Designing a minibinder against the enamine deaminase RidA

This site on bacterial RidA posed the problem of binding a surface rich in charge and poor in hydrophobic area. A helix presented two valines among arginine, lysine and glutamate side chains, and nearby loops added more charge, a tyrosine and exposed backbone. Such polar groups are comfortable in water, and a binder that covers them has to compensate for the water it displaces.

The target sequence was: MPVIKHNPKELFPQYRCYSHAMEIRGDSRMLVISGLNGYLADGKTMPESFEEQAEVIWTHIQTLLRSAGMDLHNLVSVRTYLADPSYDEANVRTRVKVLGTHEPTLTVVCCRLLDPKWKLEVEAVAAT

The starting design, a helical minibinder of 91 residues, was: SSLMDRVIDASFDAMIAKLKGNRIISTEIFRALGKTYAEITPDSSDRERGDTFLRHLREALEKVSDQPADDRAELARQIGVFRQAADAAAQ

Predicted starting complex, target first:
Amino acid sequence: MPVIKHNPKELFPQYRCYSHAMEIRGDSRMLVISGLNGYLADGKTMPESFEEQAEVIWTHIQTLLRSAGMDLHNLVSVRTYLADPSYDEANVRTRVKVLGTHEPTLTVVCCRLLDPKWKLEVEAVAAT
Amino acid sequence: SSLMDRVIDASFDAMIAKLKGNRIISTEIFRALGKTYAEITPDSSDRERGDTFLRHLREALEKVSDQPADDRAELARQIGVFRQAADAAAQ
Repeated sequence: MPVIKHNPKELFPQYRCYSHAMEIRGDSRMLVISGLNGYLADGKTMPESFEEQAEVIWTHIQTLLRSAGMDLHNLVSVRTYLADPSYDEANVRTRVKVLGTHEPTLTVVCCRLLDPKWKLEVEAVAAT
Repeated sequence: SSLMDRVIDASFDAMIAKLKGNRIISTEIFRALGKTYAEITPDSSDRERGDTFLRHLREALEKVSDQPADDRAELARQIGVFRQAADAAAQ
């Protein structure tokens, strides 16, 4: 049931706010969240700026968590695909503000996204 | 976002720009930001937002006492710059 953080000192110290690993035990419930883009609820309108697209995505993640009776503290994995490395500072700032003291496992990489207007895409896993 | 949120963002960006070469200090600055937003709510005033970030930044400075003196001095300087900007924005 409980999710356990593992940050052994034998590994390098974290740069920024994340956990090296999180262990999911027992009969935990898992929520696997598809990659989300910054579309508004109409599925058509997307804000122009990186910051607005990220804010929309995090709102969607919170909505999905609530639908499963979970919240942001249940996130165990967040994977972010950036359209350009110049977005990383805003990416980290946005994530840290949303997650507060919660430090899940993370991956952030740059890649060519399927639509040129997409500045990021985020997938996640939660457990409780 | 509030006026103080914009001041916090600008000060955070300036701190990271100055201190990104020190990964230990940079991480504590990120954590100070996260702790601030975990503590405040949408109803928090600009004064509360600014005071909360200032407090967590000072805590971050205390945590990095084993880091190079020049880096610690730069963080302290940037905290002072934030304090003055936050006081102006909260008036």

All structures were predicted and all outcomes came from comparing computed interfaces, with nothing measured.

At the start, the binder's first helix set D9, F12 and D13 against target R93, with D9 also reaching target K97. Its second helix, from R23 to Y37, spanned the target's Y15 to C17 loop and the helical face carrying V92 and V96. Each candidate was made by changing the parent sequence, meaning the best binder design up to that point.

1. The first candidate changed D to Q at position 13, L to F at position 33, Y to Q at position 37 and A to Q at position 38. Its predicted interaction lost strength against the parent sequence. Binder Q38 gained hydrogen bonding to target T101, but Q13 gave up the salt bridge to target R93, F33 missed target V96, and D9 lost its pairing with target K97. The losses apparently outweighed the gain.

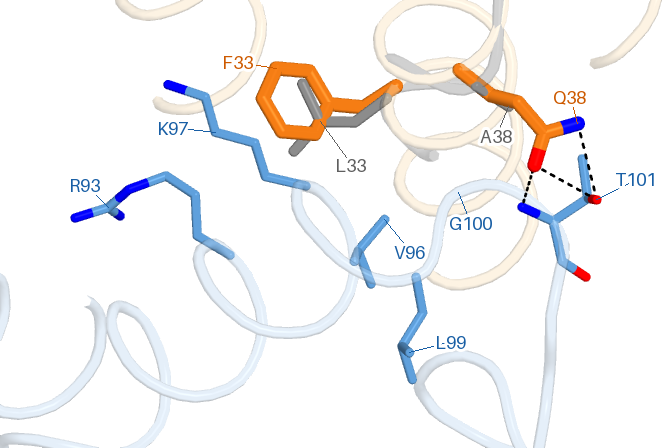
L to F at position 33 and A to Q at position 38 are shown near target R93, V96, K97 and T101, with old side chains gray, new ones orange and target residues blue. In every panel, a dashed line is a polar contact in that particular model; the text follows the consensus of the predictions, so the two can differ.

2. Next came D to F at position 9, R to M at position 23, R to K at position 31 and G to R at position 34. One would expect this candidate to bind far more weakly than the parent sequence. It could not be placed reliably. Removing the acid that paired with target R93 and K97 was one plausible cause, and crowding by an arginine near target V96 and G100 another.

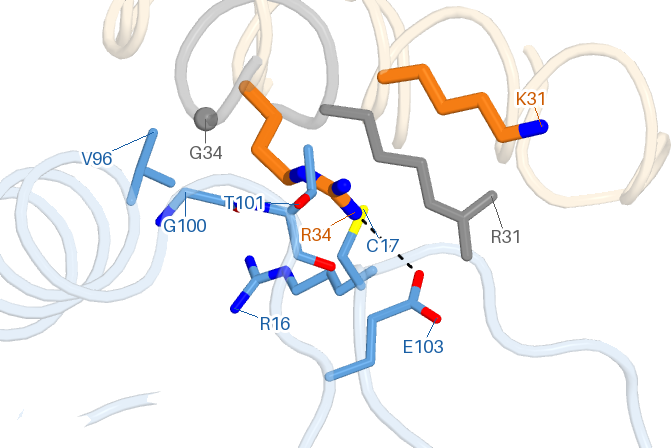
G to R at position 34 and R to K at position 31 are shown near target C17, V96, G100 and E103.

3. This candidate changed F to L at position 12, D to N at position 13, T to V at position 27 and R to Y at position 31. Its predicted affinity fell below that of the parent sequence. The salt bridges from binder positions 13 and 31 to target R93 and E103, respectively, became hydrogen bonds from neutral side chains. Binder V27, lacking a hydroxyl, lost the hydrogen bond to the target's R16 backbone.

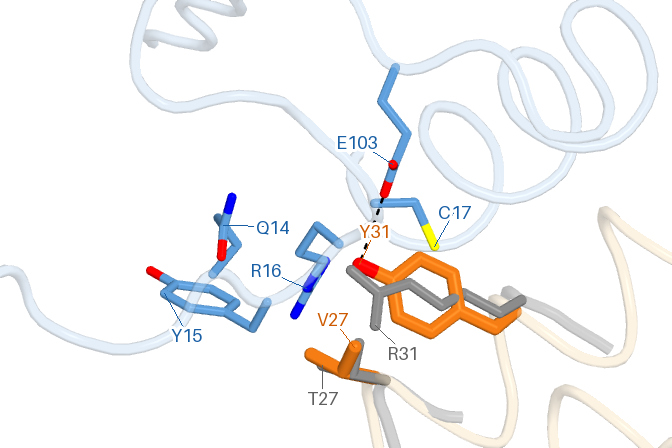
T to V at position 27 and R to Y at position 31 appear beside target Y15, R16, C17 and E103.

4. With V to I at position 7, F to Y at position 30, Y to G at position 37 and P to D at position 68, the target was predicted to be engaged worse than by the parent sequence. Binder Y30 added hydrogen bonds to target R16 and E89, but G37 only grazed target K97, and glycine may have loosened the second helix. Positions 7 and 68 made no lasting target contact.

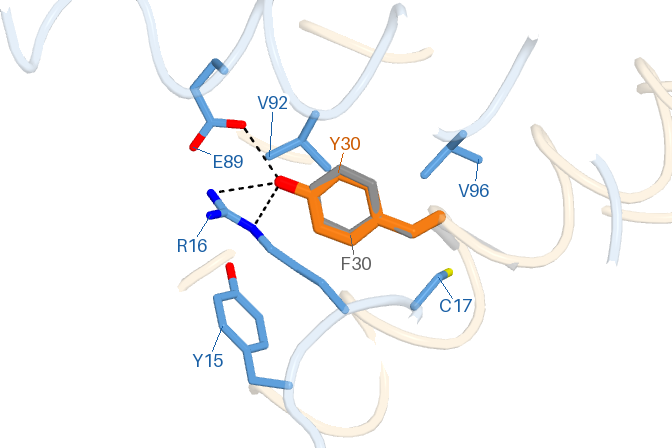
F to Y at position 30 is shown among target Y15, R16, E89 and V92.

5. Here the changes were D to S at position 9, R to E at position 23, R to H at position 31 and G to I at position 34. The modelled interaction lost a great deal of strength against the parent sequence, and no dependable binding geometry emerged. Replacing the binder's charged partners for target R93, K97 and E103 all at once probably contributed.

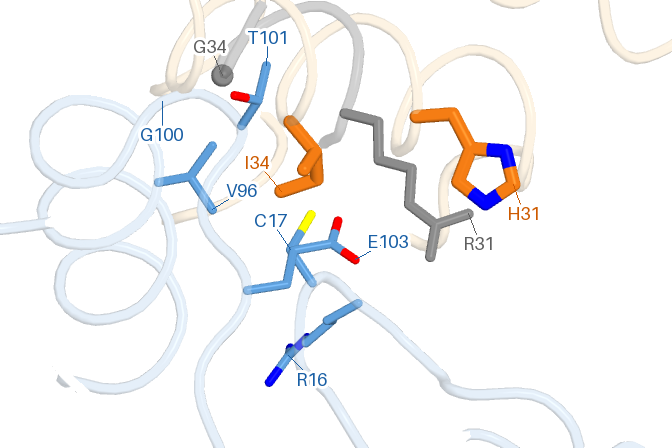
R to H at position 31 and G to I at position 34 are overlaid on the parent's pose near target C17, V96, G100 and E103.

6. After a lone change of Y to S at position 37, one would expect binding about as tight as that of the parent sequence. Serine still lay against target K97 and hydrogen bonded to its backbone, so the ring seemed dispensable. Elsewhere, binder K20 paired with target E89 and binder D9 lost its packing against target R93. The change was not kept.

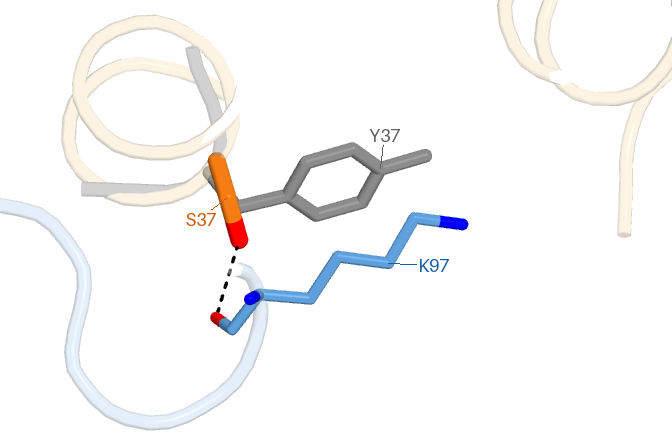
Y to S at position 37 is shown beside target K97.

7. For F to K at position 30, computed affinity fell relative to the parent sequence. Phenylalanine had rested against target R16 and V92. Lysine still reached the valine but brought a positive charge close to that arginine, and repulsion was the likely cost.

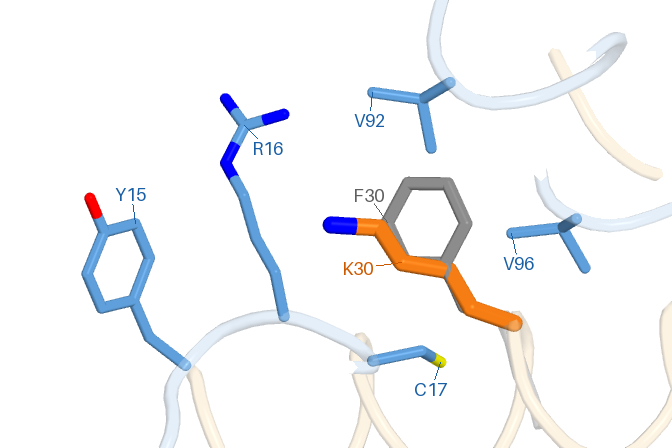
F to K at position 30 appears with target R16, C17 and V92.

8. With F to W at position 12, R to E at position 23, R to N at position 31 and Y to W at position 37, predicted engagement was far worse than for the parent sequence. The placement was too uncertain to read contacts from, although asparagine could not have reproduced the salt bridge from binder R31 to target E103.

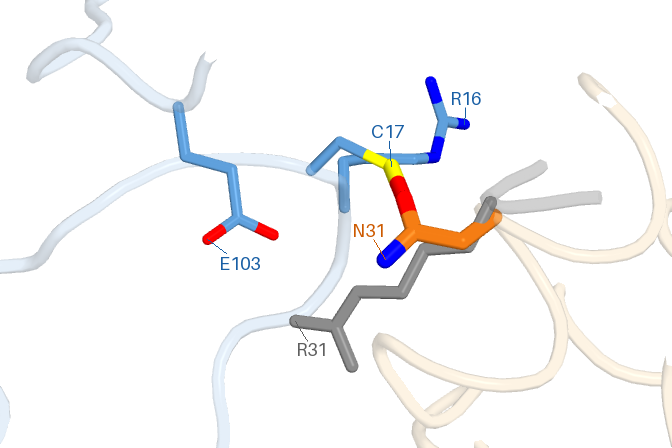
R to N at position 31 is shown near target R16, C17 and E103.

9. This candidate combined F to Y at position 12, T to V at position 27, L to P at position 33 and Y to Q at position 37. Its computed interaction was much weaker than that of the parent sequence, with no well-defined complex. Binder L33 had covered target R93, V96 and K97, and proline, lacking a backbone amide hydrogen, may have disrupted the helix there.

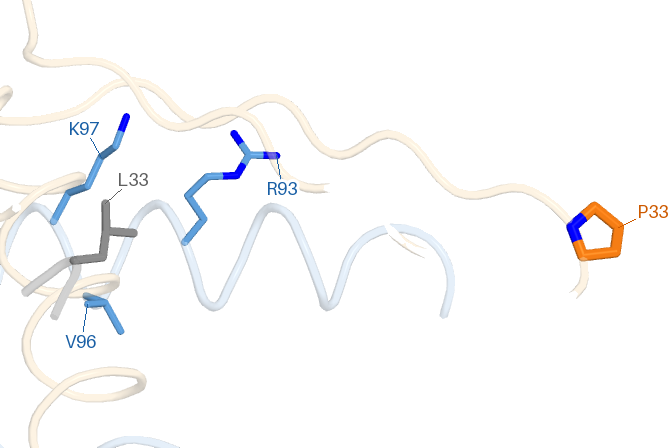
L to P at position 33 is overlaid on the parent's pose beside target R93, V96 and K97.

10. Given R to A at position 23, L to F at position 33, K to V at position 35 and Y to E at position 37, one would expect far weaker binding than from the parent sequence. All lay in the second helix, where binder R23 had leaned on target Y15. Without a trustworthy structure, the cause stayed unresolved.

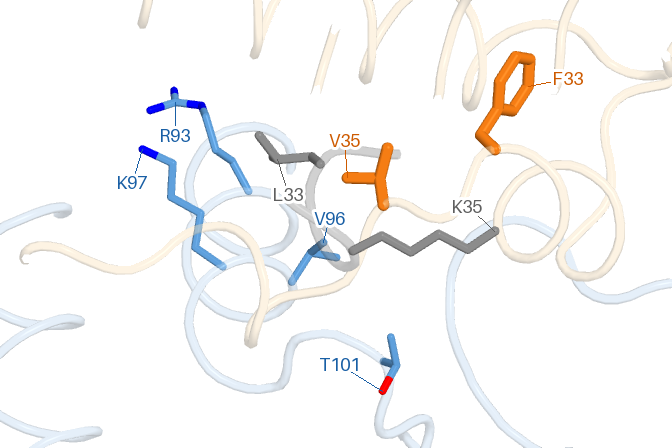
L to F at position 33 and K to V at position 35 are overlaid on the parent's pose near target R93, V96, K97 and T101.

11. For F to M at position 30, L to V at position 33, K to S at position 35 and Y to E at position 37, predicted affinity dropped below that of the parent sequence. Methionine preserved the contacts with target R16 and V92, but the shorter binder V33 held only target V96, losing R93 and K97. Binder E37 formed no salt bridge with target K97. Thinner packing was a reasonable explanation.

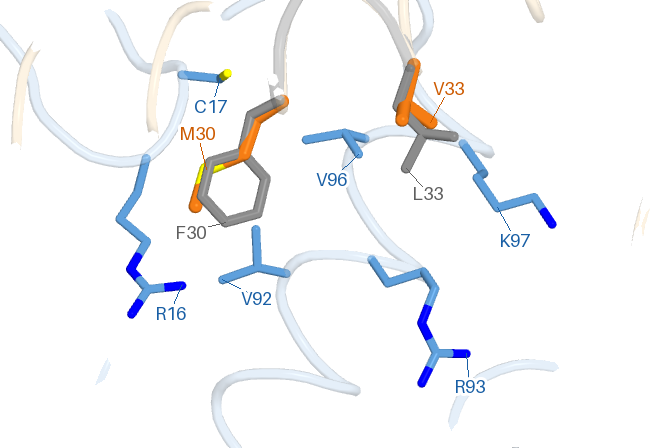
F to M at position 30 and L to V at position 33 appear against target R16, V92, R93, V96 and K97.

12. With only D to A at position 9, the target was predicted to be engaged far worse than by the parent sequence. Alanine still touched target R93, but the salt bridges to target R93 and K97 vanished, and binder L33 lost contact with that lysine. The carboxylate probably both offset these positive charges and helped position them for packing.

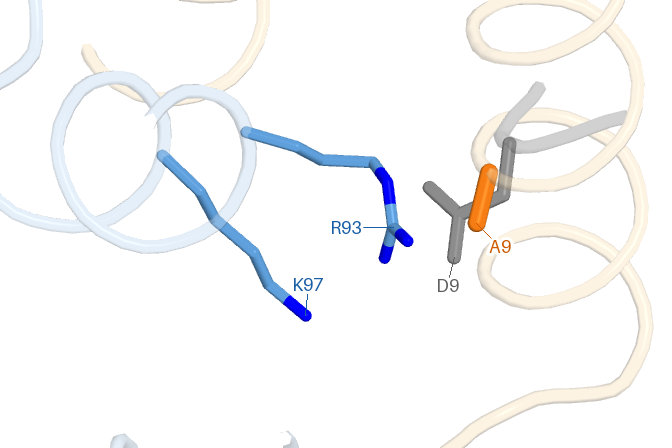
D to A at position 9 is shown with target R93 and K97.

13. The next candidate changed F to Y at position 30 alone. Its predicted interaction gained strength over the parent sequence. The ring stayed against target R16 and V92 while a hydrogen bond formed to the arginine, presumably through the new hydroxyl. In candidate 4, the accompanying changes had apparently masked this benefit. This became the parent sequence.

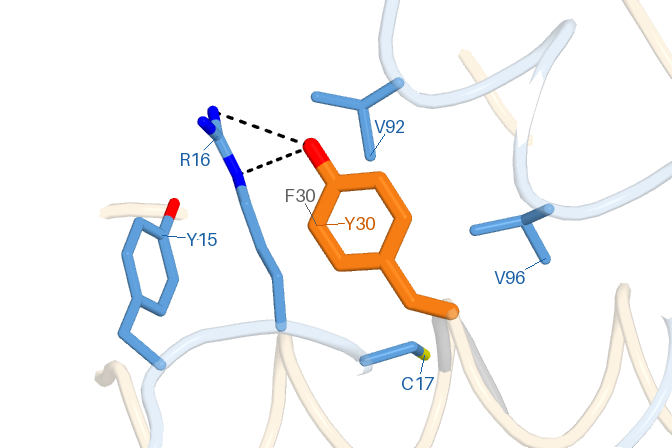
F to Y at position 30 appears beside target R16, V92 and V96.

14. After R to F at position 23, K to R at position 35, Y to S at position 37 and R to E at position 83, one would expect much weaker binding than from the new parent sequence. The changed residues largely kept their contacts, and position 83 had no steady ones. Binder Y30 lost its hydrogen bond to target R16 and binder L33 left target V96, but these shifts hardly explained so large a drop.

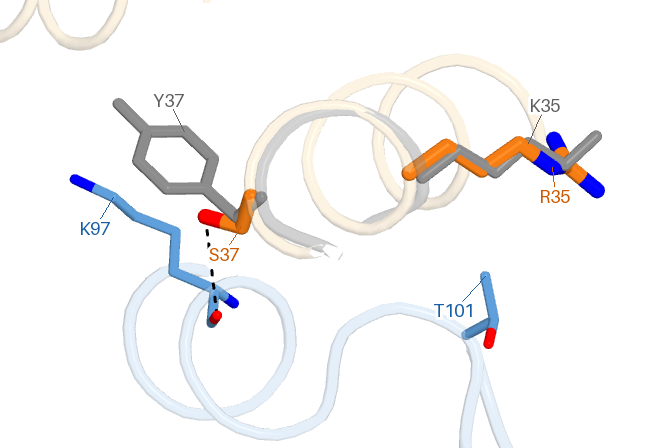
K to R at position 35 and Y to S at position 37 are shown near target K97 and T101.

15. For D to N at position 9, R to K at position 31, L to E at position 33 and K to R at position 35, computed affinity fell far below that of the parent sequence. No convincing bound arrangement was found. Neutralizing binder D9 and putting a charge where leucine had covered target V96 were both likely liabilities.

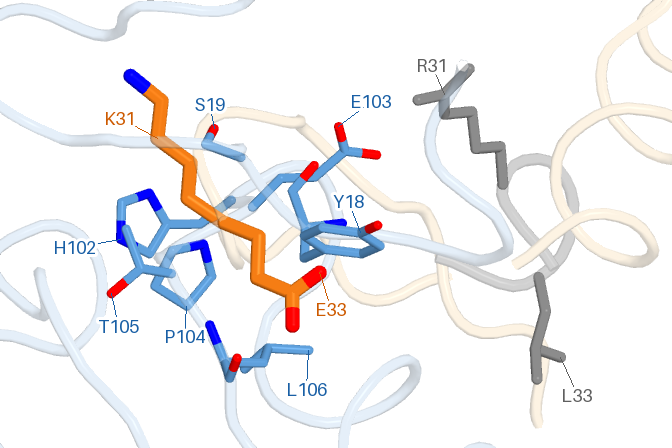
L to E at position 33 and R to K at position 31 are overlaid on the parent's pose, with target Y18, S19 and H102 to L106 drawn.

16. With K to R at position 20, L to Y at position 33, Y to S at position 37 and D to E at position 46, modelled engagement was better than for the parent sequence. In a binder loop, R20 formed a salt bridge with target E89, which lysine had only brushed. Binder Y33 lay against target R93 and K97, S37 hydrogen bonded to the target's K97 backbone, and E46 stayed off the interface. The gain belonged to the set, and came even though binder Y30 lost its hydrogen bond to target R16. All four changes were carried forward.

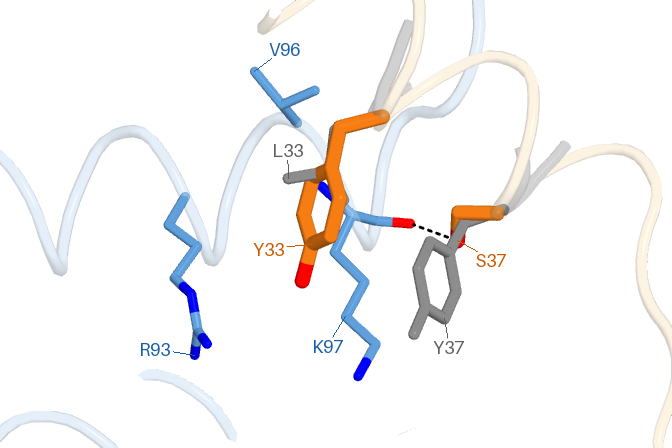
L to Y at position 33 and Y to S at position 37 appear against target R93, V96 and K97.

17. This candidate changed T to I at position 52. Its predicted interaction roughly kept the strength of the parent sequence. Neither residue made steady target contact from the third helix, and losing a backbone hydrogen bond between binder D9 and target R93 seemed to matter little. The parent sequence was retained.

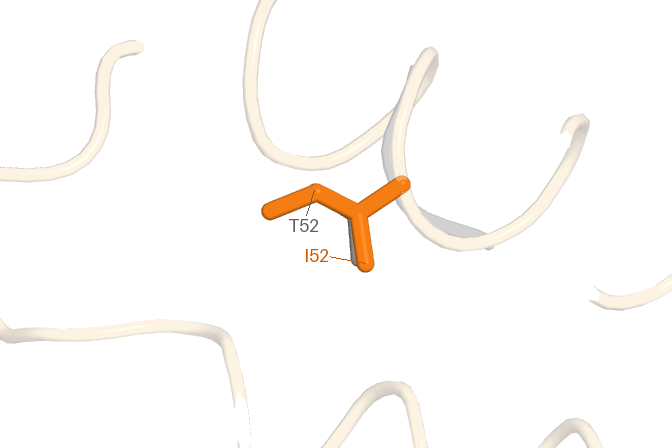
T to I at position 52 is shown with no target residue near enough to draw.

18. Given D to W at position 13, R to Y at position 23, Y to V at position 30 and K to N at position 35, one would expect far looser binding than from the parent sequence. The complex was poorly defined. Plausible causes included losing an acid beside target R93 and the ring over target R16 and V92.

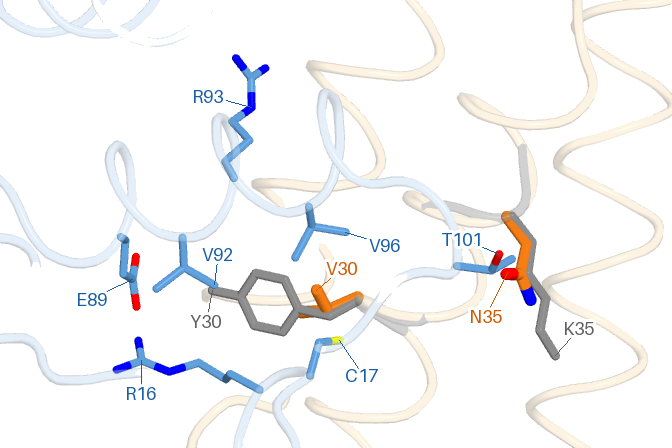
Y to V at position 30 and K to N at position 35 are overlaid on the parent's pose near target R16, V92 and T101.

19. For F to V at position 12, T to I at position 52, R to A at position 58 and L to F at position 75, predicted affinity rose above that of the parent sequence. Of these, only position 12 touched the target, meeting R93 as before. New packing appeared from binder D13, I16 and T27 onto target R93, E89 and R16, respectively, while binder D9 lost some contact with target R93. The helices may have settled differently, but no single change could be credited. All four were kept.

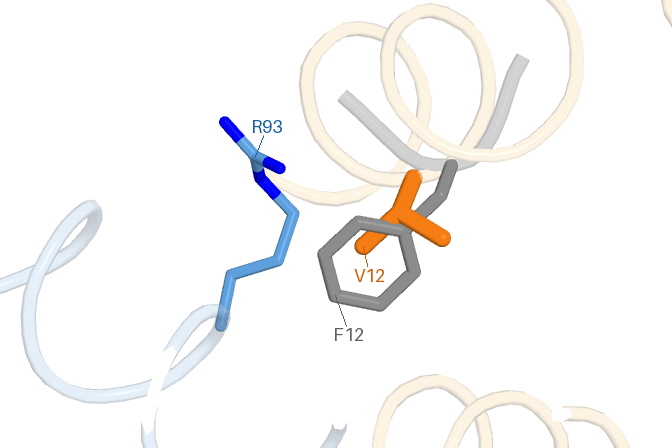
F to V at position 12 is shown beside target R93.

Candidate 19 was the best overall, with a confidently modelled interface and far stronger predicted binding than the starting design. Its sequence was: SSLMDRVIDASVDAMIAKLRGNRIISTEIYRAYGKTSAEITPDSSERERGDIFLRHLAEALEKVSDQPADDRAEFARQIGVFRQAADAAAQ

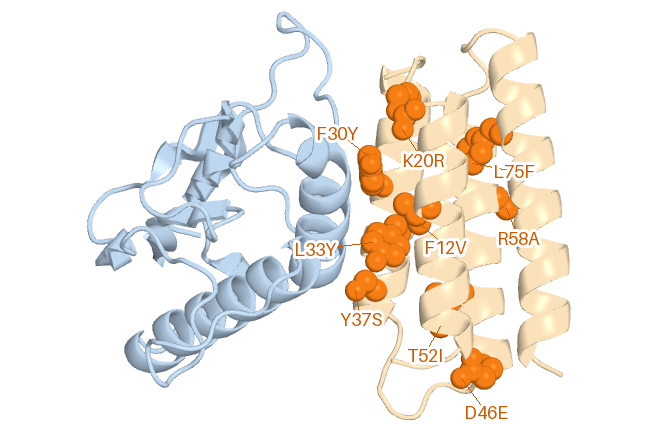
The whole final complex shows the target in pale blue and the binder in pale orange, with side chains that differ from the start as orange spheres.

The predictions favored a binder that matched the target's charges and packed along its long side chains. The clearest requirement was the acid at binder position 9, facing target R93 and K97. Binder D13, R20 and R31 paired with target R93, E89 and E103, respectively, though the evidence for them came from grouped changes. At binder position 30, over target R16 and V92, tyrosine was preferred to phenylalanine and lysine was disfavored. Position 33 accommodated leucine or tyrosine across target R93, V96 and K97, while small hydroxyl side chains at positions 27 and 37 reached the target backbone. Rings were not required at binder positions 12 and 37.

The predictions argued most directly against removing the charge at binder position 9 or placing a positive one at position 30. More tentatively, they argued against proline, valine or glutamate at position 33, bulk at position 34, glycine at position 37, and replacing binder R23 beside target Y15, each of which was seen only alongside other changes.